# Side-chain swaps in a minibinder against a phage gp6-like head-tail connector protein

The binder covers a mostly helical surface of a phage gp6-like head-tail connector protein from the Terrabacteria group. Leucines and aromatic rings lie there beside serines, threonines and charged residues, and a loop forms part of the site. The binder has 63 residues and meets this surface with two helices and the loop between them.

Target sequence: MSVSSNLLNLVKSSLMISESESFADTELSALIESALTLVKSTGVSDTHLLDHDVQSLVLIYVKTFFGFKGDGSVKELPQAFYFLLKQVSISKGT

Starting binder: SEEEEEALAFVIEIIRKNVKKLKGSKGARGPIKRFIESLKLAVKKYPDLLKKVEELEKEIFGN

All structures and effects on binding described here are computed predictions, not laboratory measurements. Each variant is made from the running best and compared with it.

## Glutamate 3 to glutamine

Swapping glutamate 3 to glutamine is predicted to be tolerated, with no real change in rank. Both side chains rest against target Phe83 from the start of helix 1, so the charge appears unimportant. The starting design remains the running best.

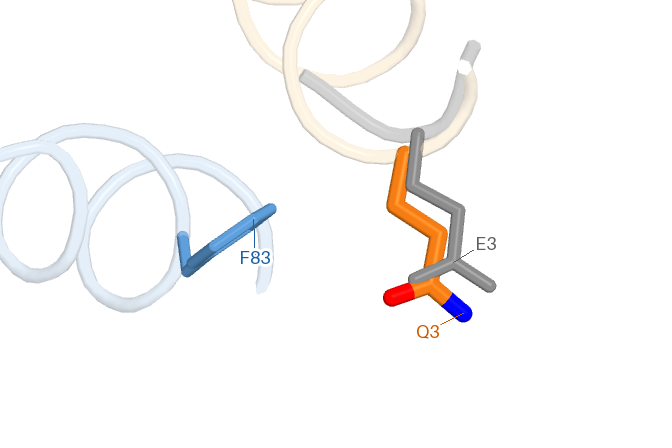
Glutamate 3 to glutamine beside target Phe83, with the old side chain gray, the new one orange and the target residue blue. Throughout, dashed lines are the polar contacts of just the one model drawn; only those that persist from model to model count as bonds in the text.

## Leucine 39 to arginine

With leucine 39 to arginine, the design ranks far worse. Binder Leu39, in helix 2, lies against target Tyr82, whereas the arginine cannot be placed reliably. A long, charged side chain probably suits this aromatic contact poorly. Leucine stays.

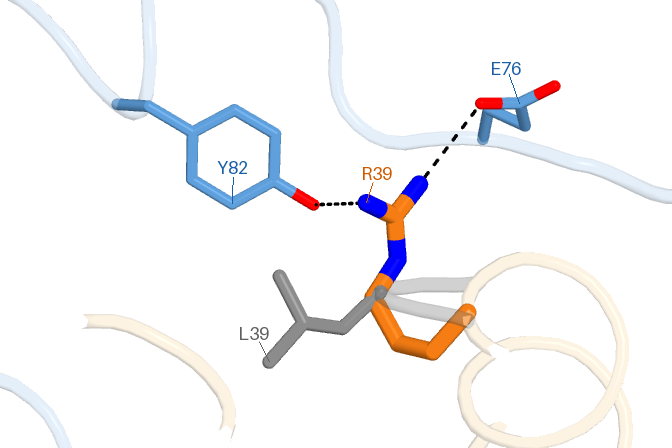
Leucine 39 to arginine, with target Glu76 and Tyr82.

## Lysine 21 to isoleucine

Changing lysine 21 to isoleucine is predicted to strengthen binding. The lysine, late in helix 1, hydrogen-bonds to the backbone of target Lys40 and touches Ser41. Isoleucine gives up the bond and packs against both residues. Nonpolar packing may be worth more here, and removing a positive charge beside a target lysine may also help. Ile21 is carried forward.

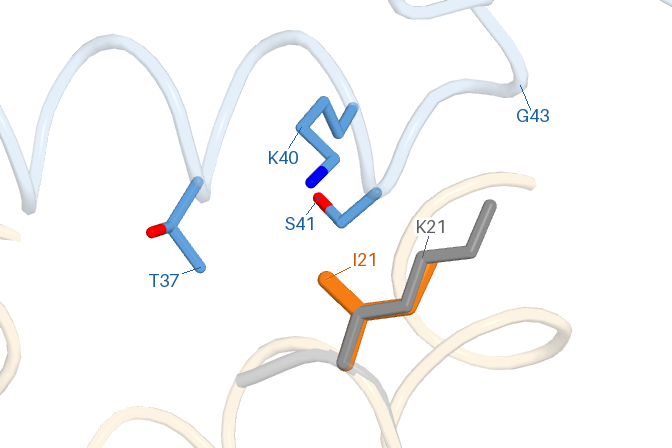
Lysine 21 to isoleucine, with target Thr37, Lys40, Ser41 and Gly43.

## Leucine 41 to lysine

The swap of leucine 41 to lysine leaves the rank about level. In helix 2, the leucine touches Val74 and Glu76 of the target loop. Lysine keeps the Glu76 contact and hydrogen-bonds to the Val74 backbone, while binder Ala42 loses touch with target Tyr82. Gain and loss may cancel, and the swap is not kept.

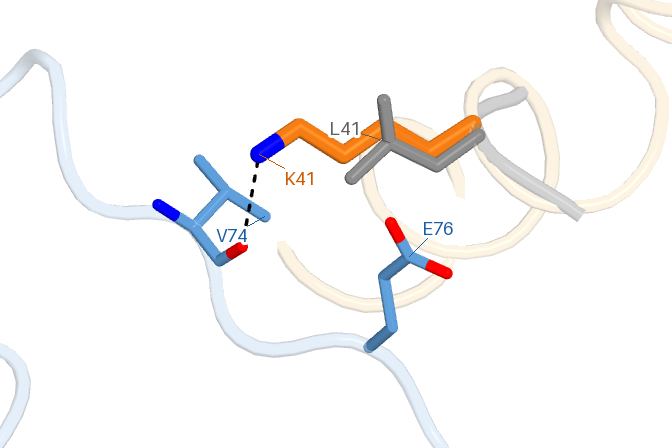
Leucine 41 to lysine near target Val74 and Glu76.

## Phenylalanine 10 to leucine and glutamate 37 to alanine

Together, phenylalanine 10 to leucine and glutamate 37 to alanine rank worse. Binder Phe10, in helix 1, spans target Lys86, Ser89 and Ile90, but leucine misses Ser89. Binder Ala37, in helix 2, still touches target Val74. Elsewhere, binder Glu4 gains a hydrogen bond to target Gln79, and binder Glu3 leaves target Phe83. The missing ring is a plausible cause, though this variant cannot separate the swaps. Neither is kept.

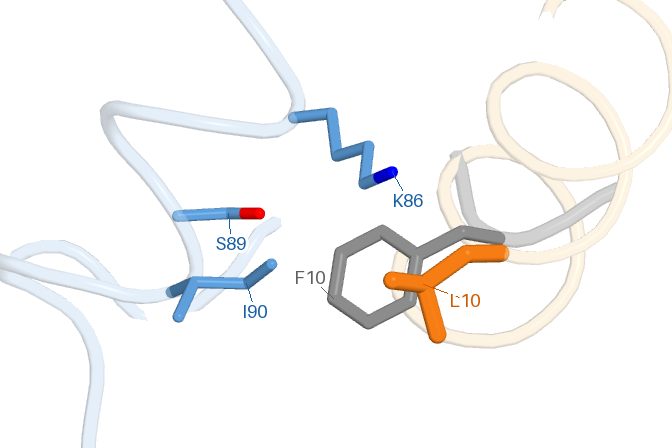
Phenylalanine 10 to leucine, with target Lys86, Ser89 and Ile90.

## Valine 11 to isoleucine and leucine 39 to phenylalanine

Predicted affinity increases when valine 11 to isoleucine is paired with leucine 39 to phenylalanine. In helix 1, Ile11 keeps the valine's contact with target Leu85 and also reaches Tyr82. Binder Phe39 meets the same tyrosine from helix 2, as the leucine does. Larger nonpolar side chains may enclose that ring more fully, but neither swap can be credited alone. Both enter the running best.

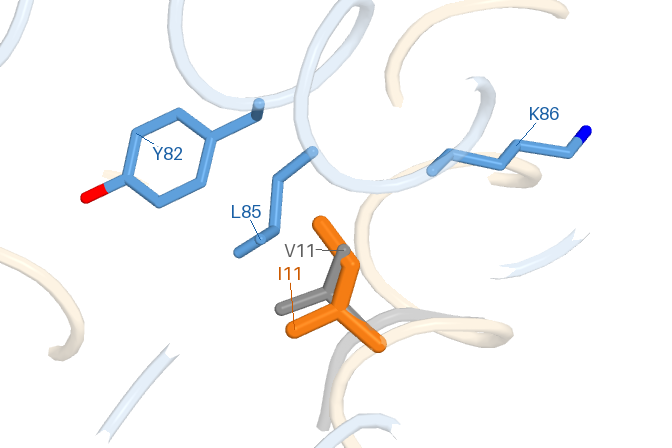
Valine 11 to isoleucine, with target Tyr82, Leu85 and Lys86.

## Alanine 7 to serine

Alanine 7 to serine makes little difference to the rank. Either small residue in helix 1 sits against target Phe83, and the hydroxyl finds no new partner on the target. Alanine stays.

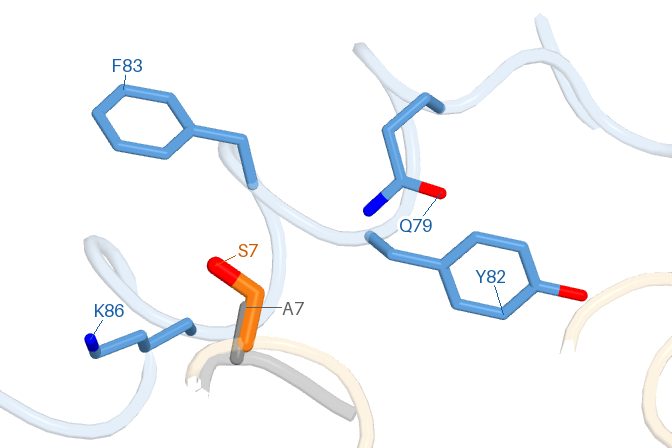
Alanine 7 to serine among target Gln79, Tyr82, Phe83 and Lys86.

## Phenylalanine 10 to isoleucine and serine 25 to aspartate

Combining phenylalanine 10 to isoleucine with serine 25 to aspartate is predicted to be very damaging. Binder Ile10 fails to reach target Ser89, although binder Ile11 picks up target Lys86. In the binder loop, Asp25 loses the serine's contact with target Thr37, and Ala28 parts from target Glu33. Both the lost ring and a negative charge near Glu33 could contribute. The pair is dropped.

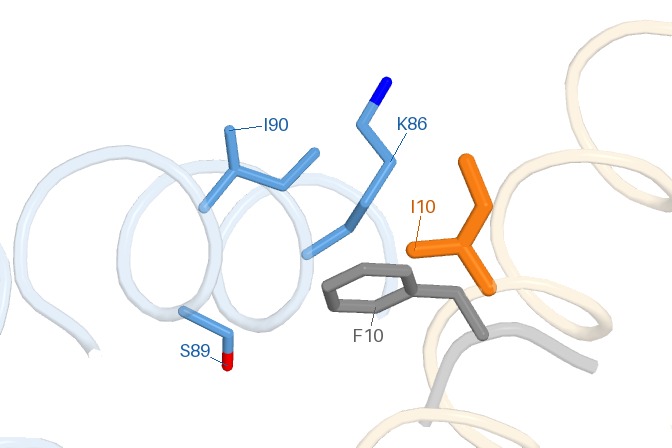
Phenylalanine 10 to isoleucine, with target Lys86, Ser89 and Ile90.

## Glutamate 37 to aspartate

Shortening glutamate 37 to aspartate leaves predicted affinity essentially unchanged. Both acids touch target Val74, so this contact seems not to need the extra length. The running best keeps glutamate.

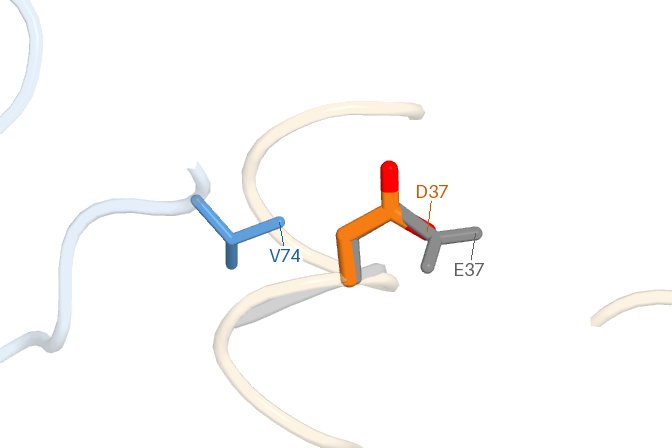
Glutamate 37 to aspartate beside target Val74.

## Isoleucine 11 to serine

The variant with isoleucine 11 to serine ranks far worse. Isoleucine fits against target Tyr82 and Leu85, which serine only grazes, and binder Leu41 also loses target Glu76. A small polar group probably leaves this hydrophobic patch underfilled. Ile11 stays.

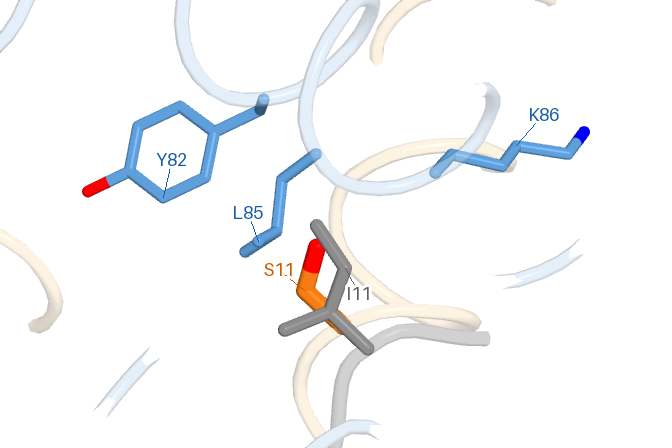
Isoleucine 11 to serine, with target Tyr82, Leu85 and Lys86.

## Phenylalanine 35 to leucine and alanine 42 to asparagine

Phenylalanine 35 to leucine with alanine 42 to asparagine is predicted to weaken binding. From helix 2, Phe35 touches target Leu38, Tyr61, Leu77 and Tyr82, while leucine retains only Leu38 and Tyr61. Further along, Asn42 keeps the alanine's contact with target Tyr82, adds Glu76, and hydrogen-bonds to Tyr82 and the Leu77 backbone.

Binder Pro31 meanwhile loses its backbone hydrogen bond to target Tyr61, and binder Arg34 its packing against target Phe65. The new bonds apparently do not offset the losses, though each swap's share is unknown. Neither is kept.

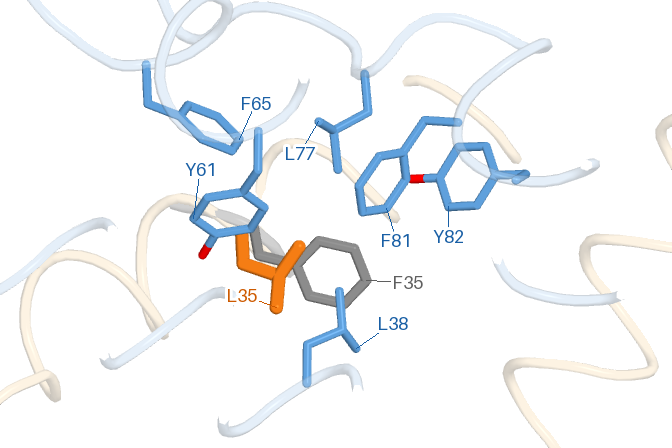
Phenylalanine 35 to leucine among target Leu38, Tyr61, Phe65, Leu77, Phe81 and Tyr82.

## Alanine 42 to isoleucine

Enlarging alanine 42 to isoleucine is predicted to be tolerated, without benefit. Both touch target Tyr82, so there seems to be room for bulk, but it brings no new partner. Alanine is retained.

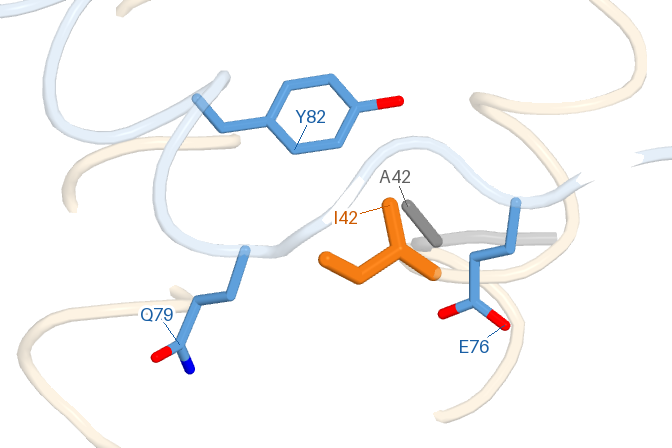
Alanine 42 to isoleucine, with target Glu76, Gln79 and Tyr82.

## Isoleucine 21 to glutamine and alanine 28 to asparagine

Predicted affinity decreases sharply with isoleucine 21 to glutamine and alanine 28 to asparagine. Binder Gln21 still touches target Lys40 and Ser41. In the binder loop, Asn28 keeps target Glu33 and Ser34 and adds a hydrogen bond to Thr37. The contacts do not explain the drop, although stripping water from two polar amides could be costly. Both swaps are discarded.

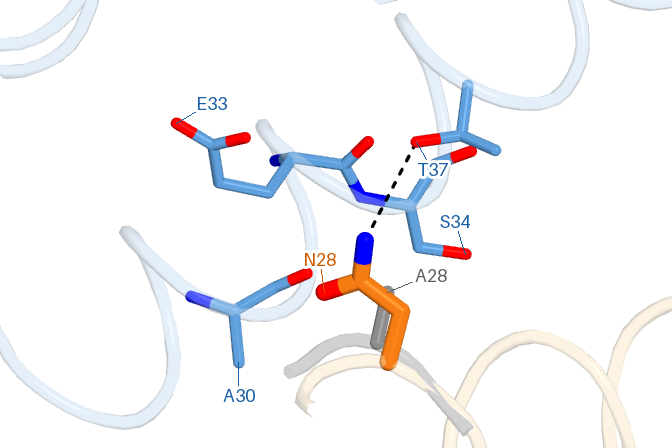
Alanine 28 to asparagine, with target Ala30, Glu33, Ser34 and Thr37.

## Phenylalanine 39 to glutamine

Swapping phenylalanine 39 to glutamine is predicted to weaken binding greatly. Glutamine still touches target Tyr82 and even hydrogen-bonds to it. However, binder Ile11 trades that tyrosine for target Lys86, and binder Ile21 and Leu22 lose target Lys40 and Ser41, respectively. Taken with the arginine variant, this suggests that position 39 needs a nonpolar side chain. Phe39 stays.

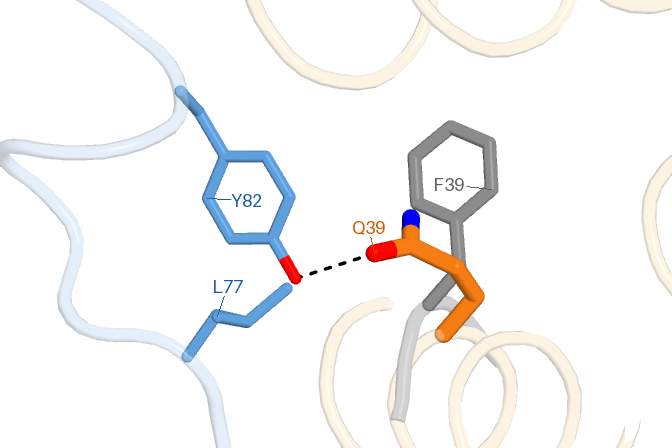
Phenylalanine 39 to glutamine near target Leu77 and Tyr82.

## Leucine 22 to valine

Leucine 22 to valine ranks far worse. At the end of helix 1, leucine reaches target Thr37 and Ser41, which the shorter valine scarcely meets. Binder Ser25 gains a hydrogen bond to target Thr37, apparently too little to replace that packing. Leucine is kept.

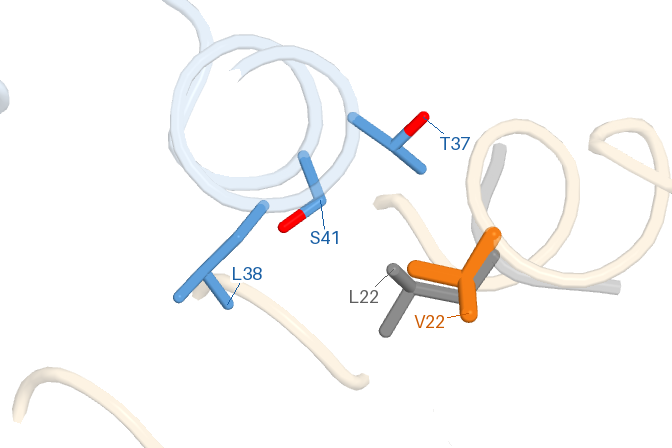
Leucine 22 to valine, with target Thr37, Leu38 and Ser41.

## Phenylalanine 10 to leucine

On its own, phenylalanine 10 to leucine is predicted to be highly damaging. Leucine again holds target Lys86 and Ile90 but misses Ser89, while binder Ile11 gains target Lys86. With the swap isolated, the result suggests that the broad ring covers this stretch of helix better than a smaller, branched side chain. Phe10 remains.

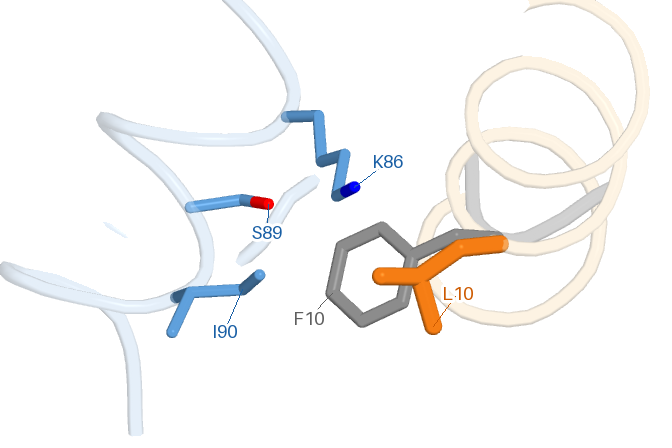
Phenylalanine 10 to leucine beside target Lys86, Ser89 and Ile90.

## Isoleucine 14 to lysine

Changing isoleucine 14 to lysine is predicted to be advantageous. From helix 1, lysine preserves the contact with target Thr42 and adds a hydrogen bond to the backbone of target Thr94. Binder Ala7 also gains target Lys86. The lysine's hydrocarbon stem probably stands in for isoleucine while its amine reaches the end of the target chain. Lys14 joins the running best.

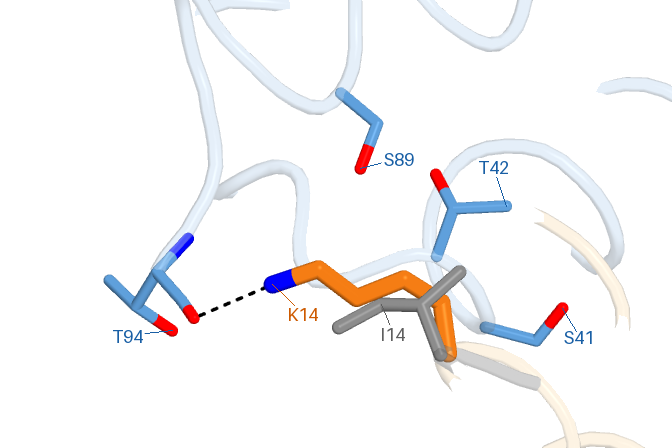
Isoleucine 14 to lysine, with target Ser41, Thr42, Ser89 and Thr94.

## Isoleucine 32 to proline

With isoleucine 32 to proline, the design ranks worse. The isoleucine, early in helix 2, only brushes target Ser34, Thr37 and Tyr61. Proline packs against target Ser34 and Leu38, but binder Ile15 loses that leucine, and binder Ile21 loses target Lys40 and Ser41. A second rigid residue directly after binder Pro31 may alter how the helices sit. The swap is dropped.

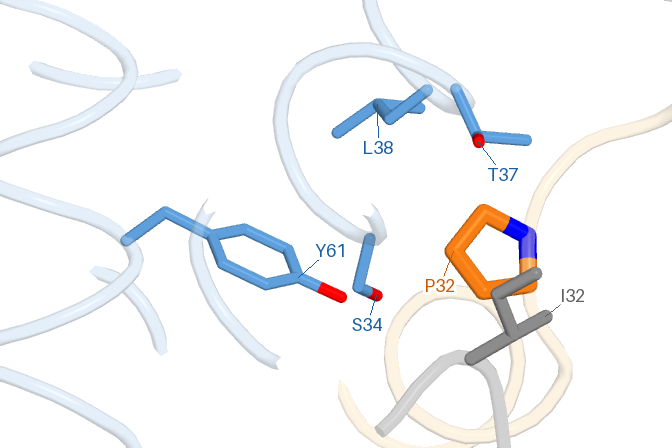
Isoleucine 32 to proline, with target Ser34, Thr37, Leu38 and Tyr61.

## The final design

The best design overall carries lysine 21 to isoleucine, valine 11 to isoleucine, leucine 39 to phenylalanine and isoleucine 14 to lysine. It ranks far better than the start, and its interface is predicted with confidence.

Final binder: SEEEEEALAFIIEKIRKNVKILKGSKGARGPIKRFIESFKLAVKKYPDLLKKVEELEKEIFGN

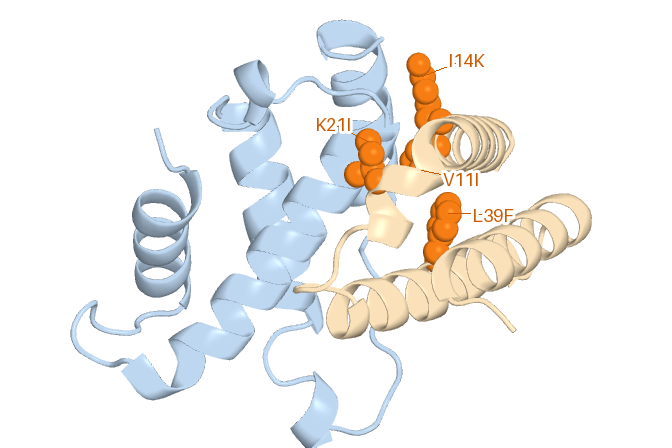
The final complex, with the target pale blue, the binder pale orange and the side chains that differ from the start as orange spheres.

## What this target wants

The predictions favor substantial nonpolar side chains around target Tyr82, supplied by binder Ile11 and Phe39, and an aromatic ring at binder position 10 across target Lys86, Ser89 and Ile90. Binder Phe35 probably matters too, though it is changed only in a pair. Along target Thr37 to Ser41, they favor the reach of binder Leu22 and isoleucine over lysine at position 21. At position 14 they favor lysine, which adds a hydrogen bond while keeping its packing.

Binder positions 3, 7, 37, 41 and 42 accept the single swaps tried, without gain. The predictions argue against polar residues at 11 or 39, smaller side chains at 10 or 22, and proline at 32. A new hydrogen bond alone is no sign of improvement, especially when packing is lost around it.